Mutating a nanobody against a Chlamydiota phosphoesterase domain protein

The target is a Swiss Army Knife 2H phosphoesterase domain-containing protein from Chlamydiota.

Target sequence, possibly one domain of the protein: MLKKFIQQFALTAVLIATFPHPISAAIDYCVEDQPQVIEQVLQFEQKGILKQKDNGYLYVDVSNDYIKYALPLIEAAGKLVPPNHYTSKKGIGAHISVMYENEQIINEIWEIKELGQEFNFTVKELRTVKLNNNQKMKKLWLIAVEAPELERLRESYGLSPKLKGHDFHITVGSQIPGKPQEQKPVELLKEAA

Starting nanobody, numbered sequentially along the chain: QVQLQESGGGLVQAGDSLRLSCTTSGSLSDIAFVGWFRQAPGEEREFGASINSDGDTEYADSVKGRFTISRDNAKNTVYLQMNSLKAEDTAVYYCAARPKPRGASKRFPPYWGQGTQVTVSS

All structures and effects on binding here are computed rather than measured, and each verdict reflects how a structure prediction model judges the interface.

What happens when P110D puts an aspartate in the binder's CDR3? Predicted affinity rises, and this design becomes the incumbent, the best so far and the basis for further mutations. The proline rests against target Ile105 and Trp110, whereas the aspartate keeps only Ile105. As the pose shifts, binder Lys106 forms a salt bridge with target Asp54, and binder Arg98 and Phe108 reach target Ile105 and Gln52, respectively. The binder's own Asp54 loses its bridge to target Lys53. Removing a rigid proline may let the loop settle better.

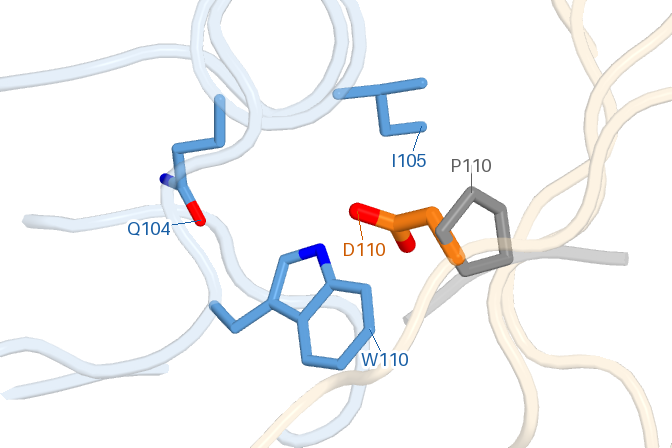
P110D beside target Gln104, Ile105 and Trp110, with the old side chain gray, the new one orange and target residues blue. Dashes in these pictures mark polar contacts in a single prediction; the text follows the consensus of the predictions, so the two can differ.

Does A32V, in CDR1, make a difference? Predicted affinity is about the same, so the incumbent stays. Valine meets target Asn55 just as alanine does, finding no new partner for its extra bulk. Binder Arg98 loses a hydrogen bond to the target Ile109 backbone, and binder Pro101 leaves target Asp54, at no evident cost.

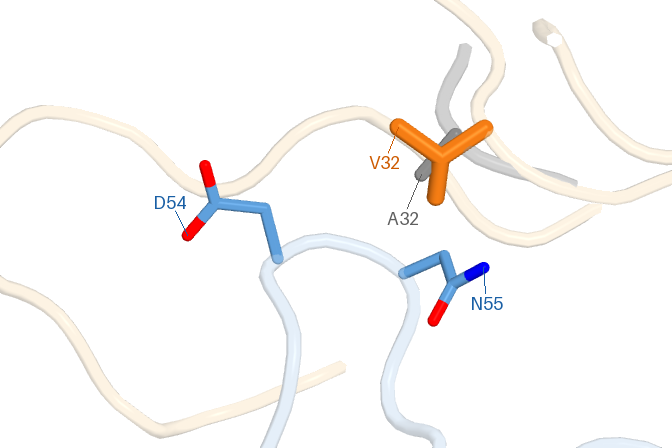
A32V beside target Asp54 and Asn55.

What about A96L, at the base of CDR3? The variant is predicted to bind far more weakly. The alanine only grazes Ile105 on the target's helix. Leucine may be too large for the space, but without a reliable pose that remains an inference.

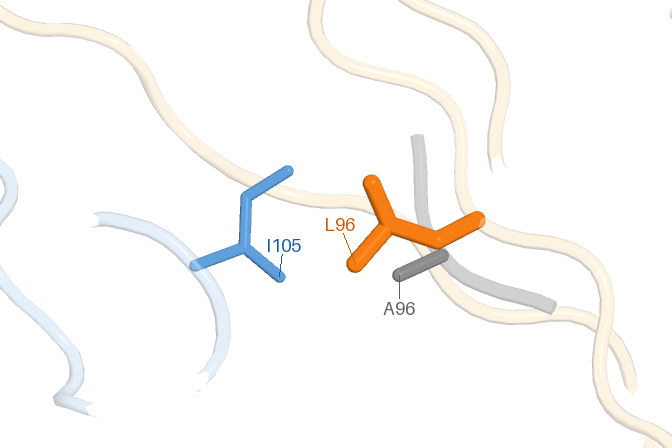
A96L beside target Ile105.

How does CDR3 take R107M/F108L/D110N? Predicted affinity is essentially unchanged, and the incumbent stands. Binder Met107 keeps the arginine's contact with target Trp110 and adds Glu111, while binder Asn110 stays on target Ile105. The smaller Leu108 loses target Asp54, Asn55 and Gly56 but retains Gln52 and a backbone-to-backbone hydrogen bond with Trp110. The Lys106 salt bridge also goes. New hydrogen bonds may compensate, from binder Arg98 to the target Asn55 backbone and from binder Trp112 to target Glu108.

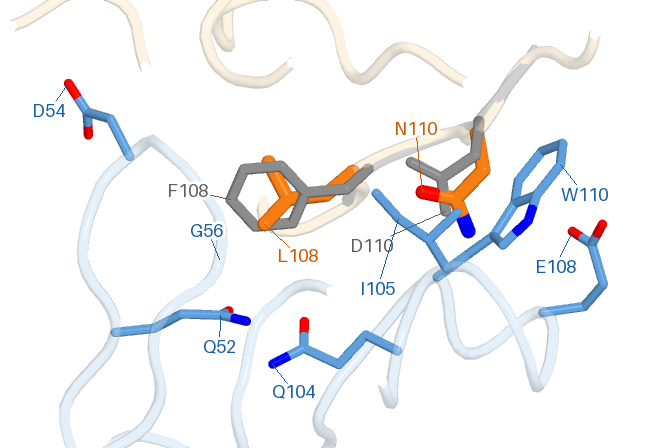
F108L/D110N among target Gln52, Asp54, Ile105, Glu108 and Trp110.

What follows from N52Q/R98Q, in CDR2 and CDR3? Predicted affinity falls sharply, and the binder cannot be placed with confidence. In the incumbent, Asn52 merely brushes target Asn55, but Arg98 lies against target Gln104 and Ile105 and hydrogen bonds to Gln104 and the Ile109 backbone. Glutamine lacks arginine's reach and charge, making R98Q the likelier cause, though the trial does not isolate it.

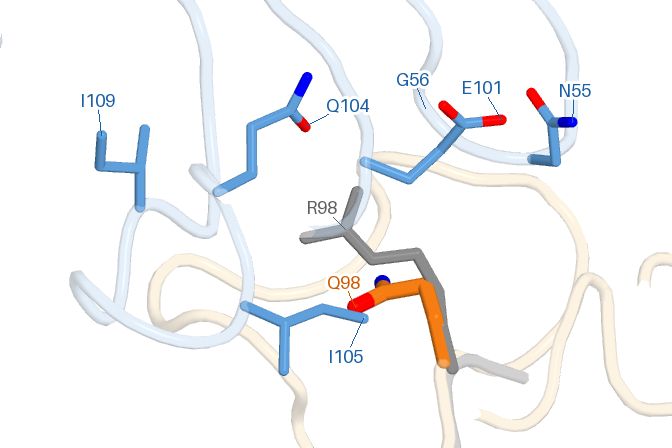
R98Q overlaid on the incumbent's pose, near target Asn55, Gln104, Ile105 and Ile109.

How does R98T/K106R fare? It is expected to be a much weaker binder, with no dependable pose. Arginine preserves the charge that binder Lys106 offers target Asp54, whereas threonine seems too short to reproduce the hydrogen bonds of binder Arg98.

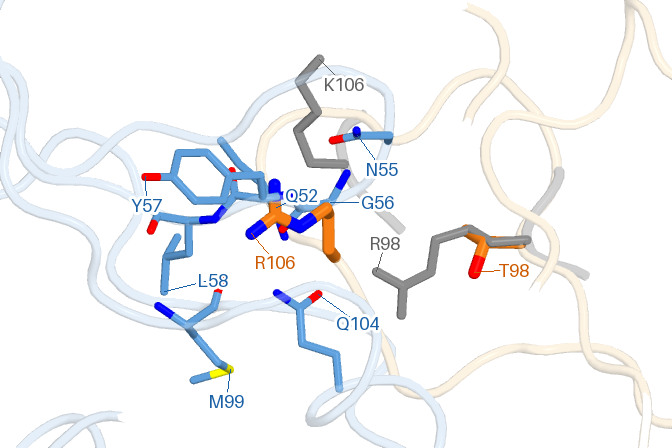
R98T/K106R overlaid on the incumbent's pose, near target Gln52, Asn55 and Gln104.

And if the pair is R98D/D110M? Predicted affinity is again far lower, and the pose is uncertain. Both original residues touch target Ile105. Methionine removes a charge at 110, while aspartate at 98 puts a short acceptor in place of a long hydrogen bond donor, probably a poor match for the target's backbone oxygens.

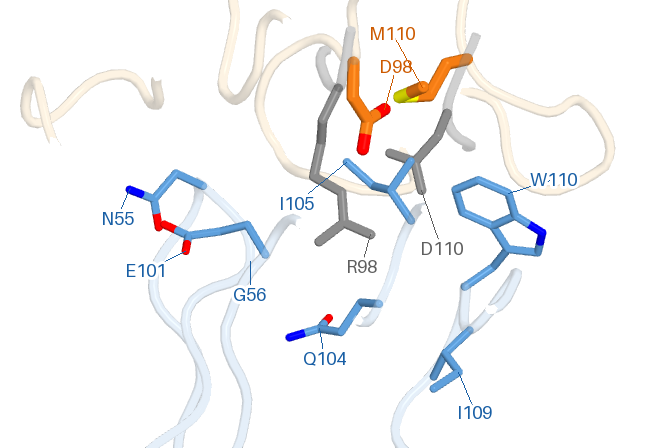
R98D/D110M among target Gln104, Ile105, Ile109 and Trp110.

Where does K106R/F108Q/D110Y leave the design? It is predicted to bind more weakly. Binder Tyr110 adds packing and hydrogen bonds with target Glu108 and Trp110. However, binder Arg106 makes no bridge to target Asp54, and binder Gln108 keeps only its backbone bond, giving up the ring's packing on target Gln52 and Asp54 through Gly56. Those losses may outweigh the tyrosine's gains.

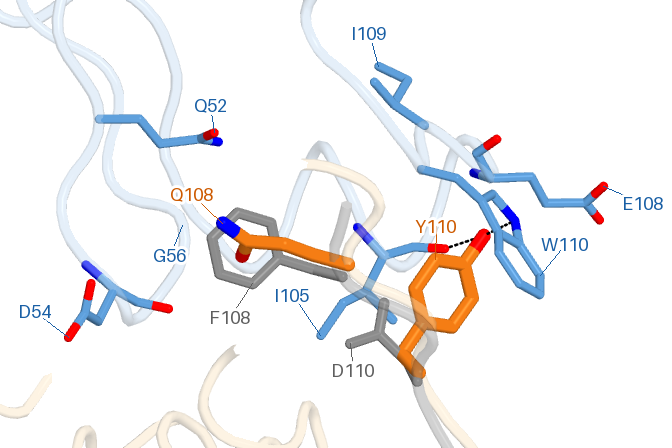
F108Q/D110Y among target Gln52, Asp54, Ile105, Glu108 and Trp110.

What does F33W/D110E do? Predicted affinity falls. In CDR1, tryptophan covers the same target residues as phenylalanine: Glu101, Asn102 and Ile105. Binder Glu110 reaches far enough to hydrogen bond with target Trp110, but its charge comes close to target Glu108. That repulsion could explain the result, as could the loss of the Lys106 bridge, although binder Asp54 regains target Lys53.

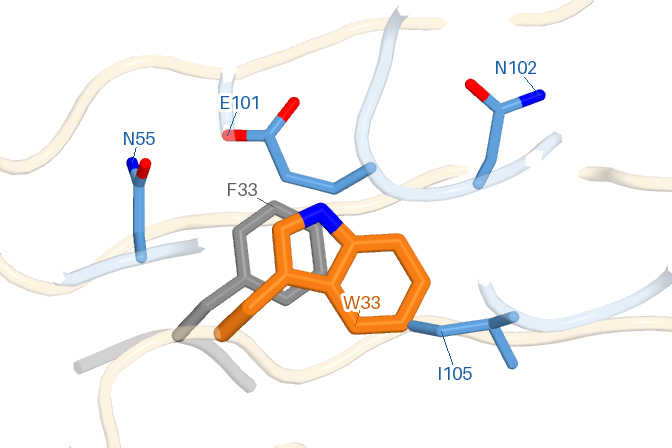
F33W beside target Asn55, Glu101, Asn102 and Ile105.

How does R107A/D110N compare with the incumbent? It is expected to be a weaker binder. Binder Arg107 leans on target Trp110, which alanine hardly reaches. Binder Asn110 gains a hydrogen bond to target Glu108, and the Lys106 bridge disappears. Since D110N was tolerated alongside Met107 and Leu108, a long side chain at 107 may matter.

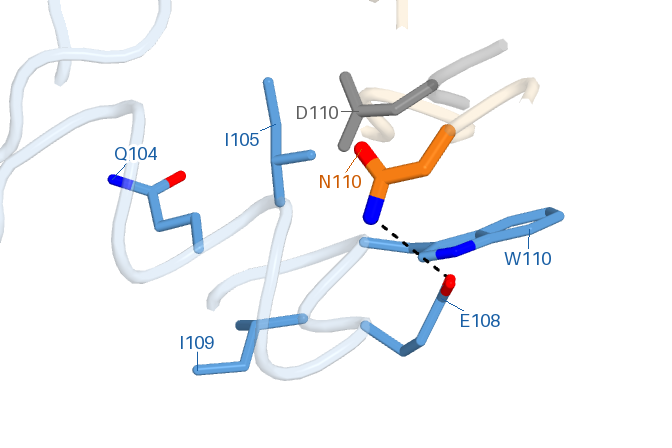
D110N beside target Ile105, Glu108 and Trp110.

What should we expect of N52Y/R98Q? Predicted affinity is much lower, and no trustworthy pose emerges. Tyrosine adds bulk where the binder skims target Asn55, but the simpler reading is that glutamine again cannot replace Arg98 against target Gln104 and Ile109.

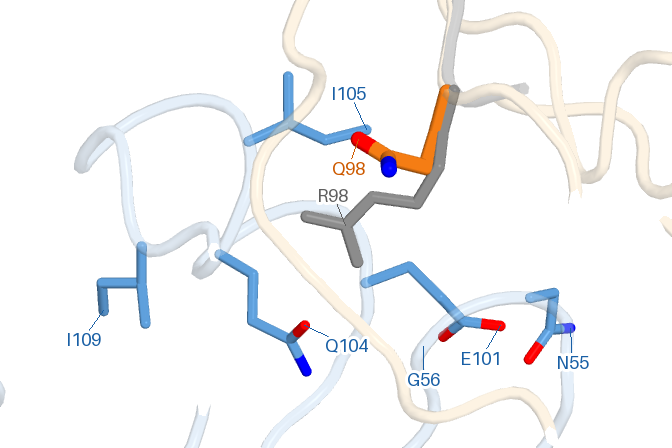
R98Q set onto the incumbent's pose, beside target Asn55, Gln104 and Ile109.

What comes of R98A/P101I/P109L, all in CDR3? The variant is predicted to bind far more weakly. Besides the arginine, it replaces Pro101 and Pro109, which sit against target Asp54 and Trp110, respectively. Both hydrogen bonding and loop shape may suffer, but the pose is too uncertain to tell.

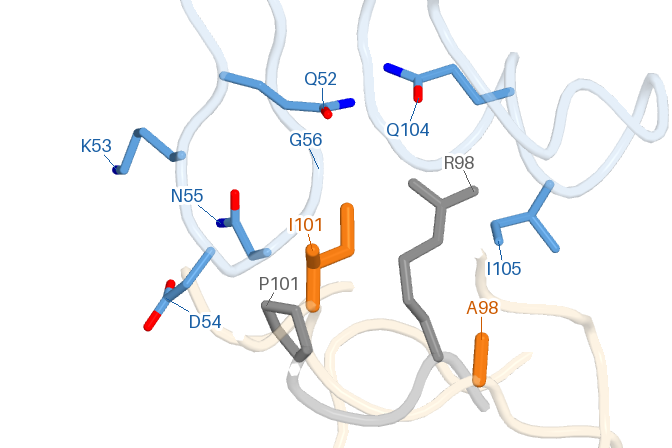
R98A/P101I among target Asp54, Asn55, Gln104 and Ile105.

Which way does A96F/R98D go? Predicted affinity drops steeply, again without a credible pose. Both positions neighbor target Ile105 in the incumbent. Crowding at 96 and lost hydrogen bonds at 98 would each fit the earlier trials.

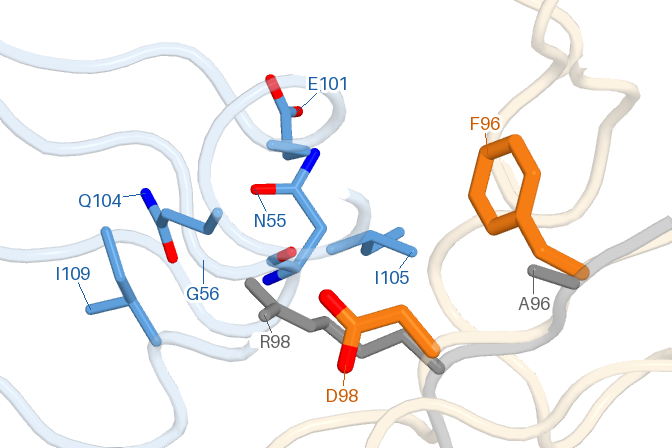
A96F/R98D overlaid on the incumbent's pose, near target Glu101, Gln104, Ile105 and Ile109.

What is the effect of A32V/F33W/D56S, across CDR1 and CDR2? The design is predicted to bind more tightly and becomes the incumbent. Binder Val32 now touches target Asp54 as well as Asn55, Trp33 keeps the phenylalanine's partners on the helix, and position 56 has no lasting contact before or after. In the shifted pose, binder Asn52 hydrogen bonds to target Asn55, and binder Arg98 to that residue's backbone. A closer fit around this loop may explain the gain, but no single mutation can claim it: A32V alone was neutral, and the others are never isolated.

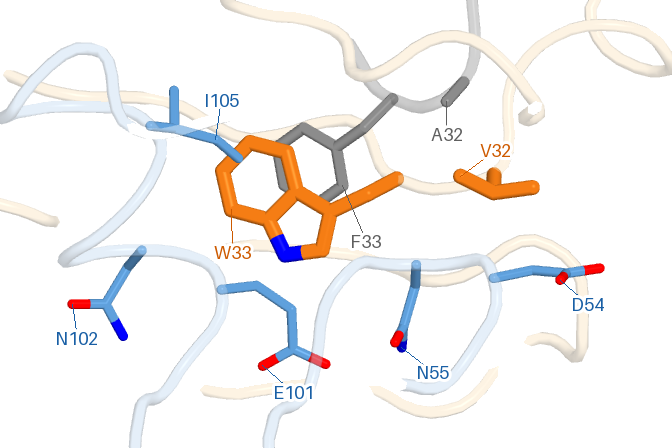
A32V/F33W among target Asp54, Asn55, Glu101, Asn102 and Ile105.

Starting from there, what does V32I/N52I/T57S bring? Predicted affinity is lower, so the incumbent remains. Binder Ile32 keeps the valine's partners, and position 57 makes no consistent contact either way. Binder Ile52 has a nonpolar side chain and loses the hydrogen bond to target Asn55, a plausible reason for the decline.

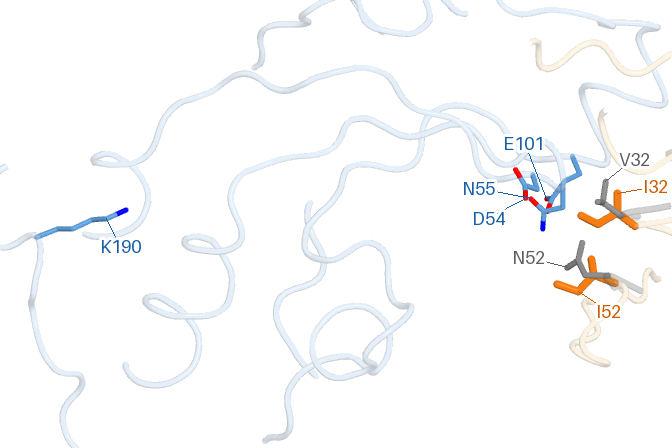
V32I/N52I beside target Asp54, Asn55, Glu101 and Lys190.

What if S105P/P109A adds one CDR3 proline and removes another? Predicted affinity rises, and both mutations are kept. Their own contacts do not explain it: binder Pro105 scarcely meets target Glu111, and Ala109 gives up the proline's contact with target Trp110. The loop may instead seat their neighbors better. Binder Phe108 now packs against target Trp110, binder Asp110 hydrogen bonds to it, and binder Lys106 adds packing against target Asp54.

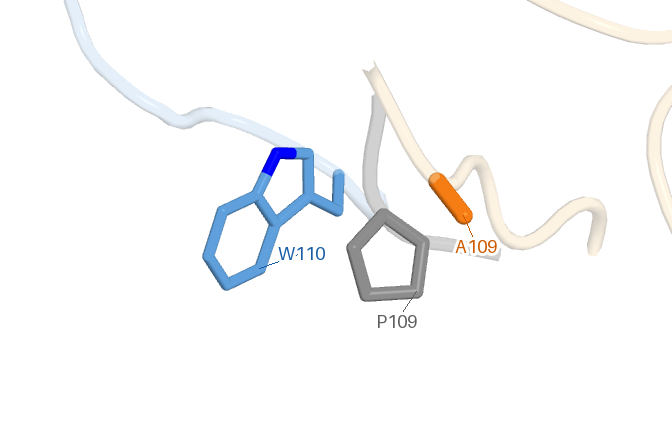
P109A beside target Trp110.

This design, carrying A32V/F33W/D56S/S105P/P109A/P110D, is the best overall. Its interface is modelled with confidence, and it is predicted to bind far more tightly than the starting nanobody.

Final sequence: QVQLQESGGGLVQAGDSLRLSCTTSGSLSDIVWVGWFRQAPGEEREFGASINSDGSTEYADSVKGRFTISRDNAKNTVYLQMNSLKAEDTAVYYCAARPKPRGAPKRFADYWGQGTQVTVSS

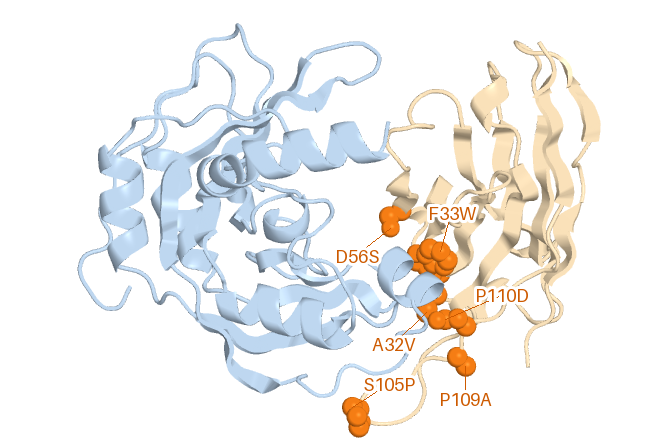
The final complex, with the target pale blue, the binder pale orange and side chains that differ from the start as orange spheres.

So what does this target want from a binder? The predictions favor aromatic side chains against its helix around Asn102, Ile105 and Ile106, supplied by binder Trp33, Phe37, Phe47 and Trp112. They favor arginine at binder 98, hydrogen bonding to target Gln104 and the Asn55 and Ile109 backbones. Every variant lacking it has far lower predicted affinity, although each also carries other mutations.

Around target Asp54 and Asn55, the favored binder has valine at 32, a hydrogen bonding asparagine at 52 and a positive lysine at 106. Near target Trp110 and Glu111, it has a long side chain at 107, phenylalanine at 108 for packing alongside the backbone bond, and a short aspartate at 110, in a loop carrying Pro105 and Ala109. The predictions argue against bulk at binder 96 and against replacing Arg98. More tentatively, since these come in combinations, they disfavor isoleucine at 52, alanine at 107, glutamine at 108 and a longer acid at 110 that approaches target Glu108.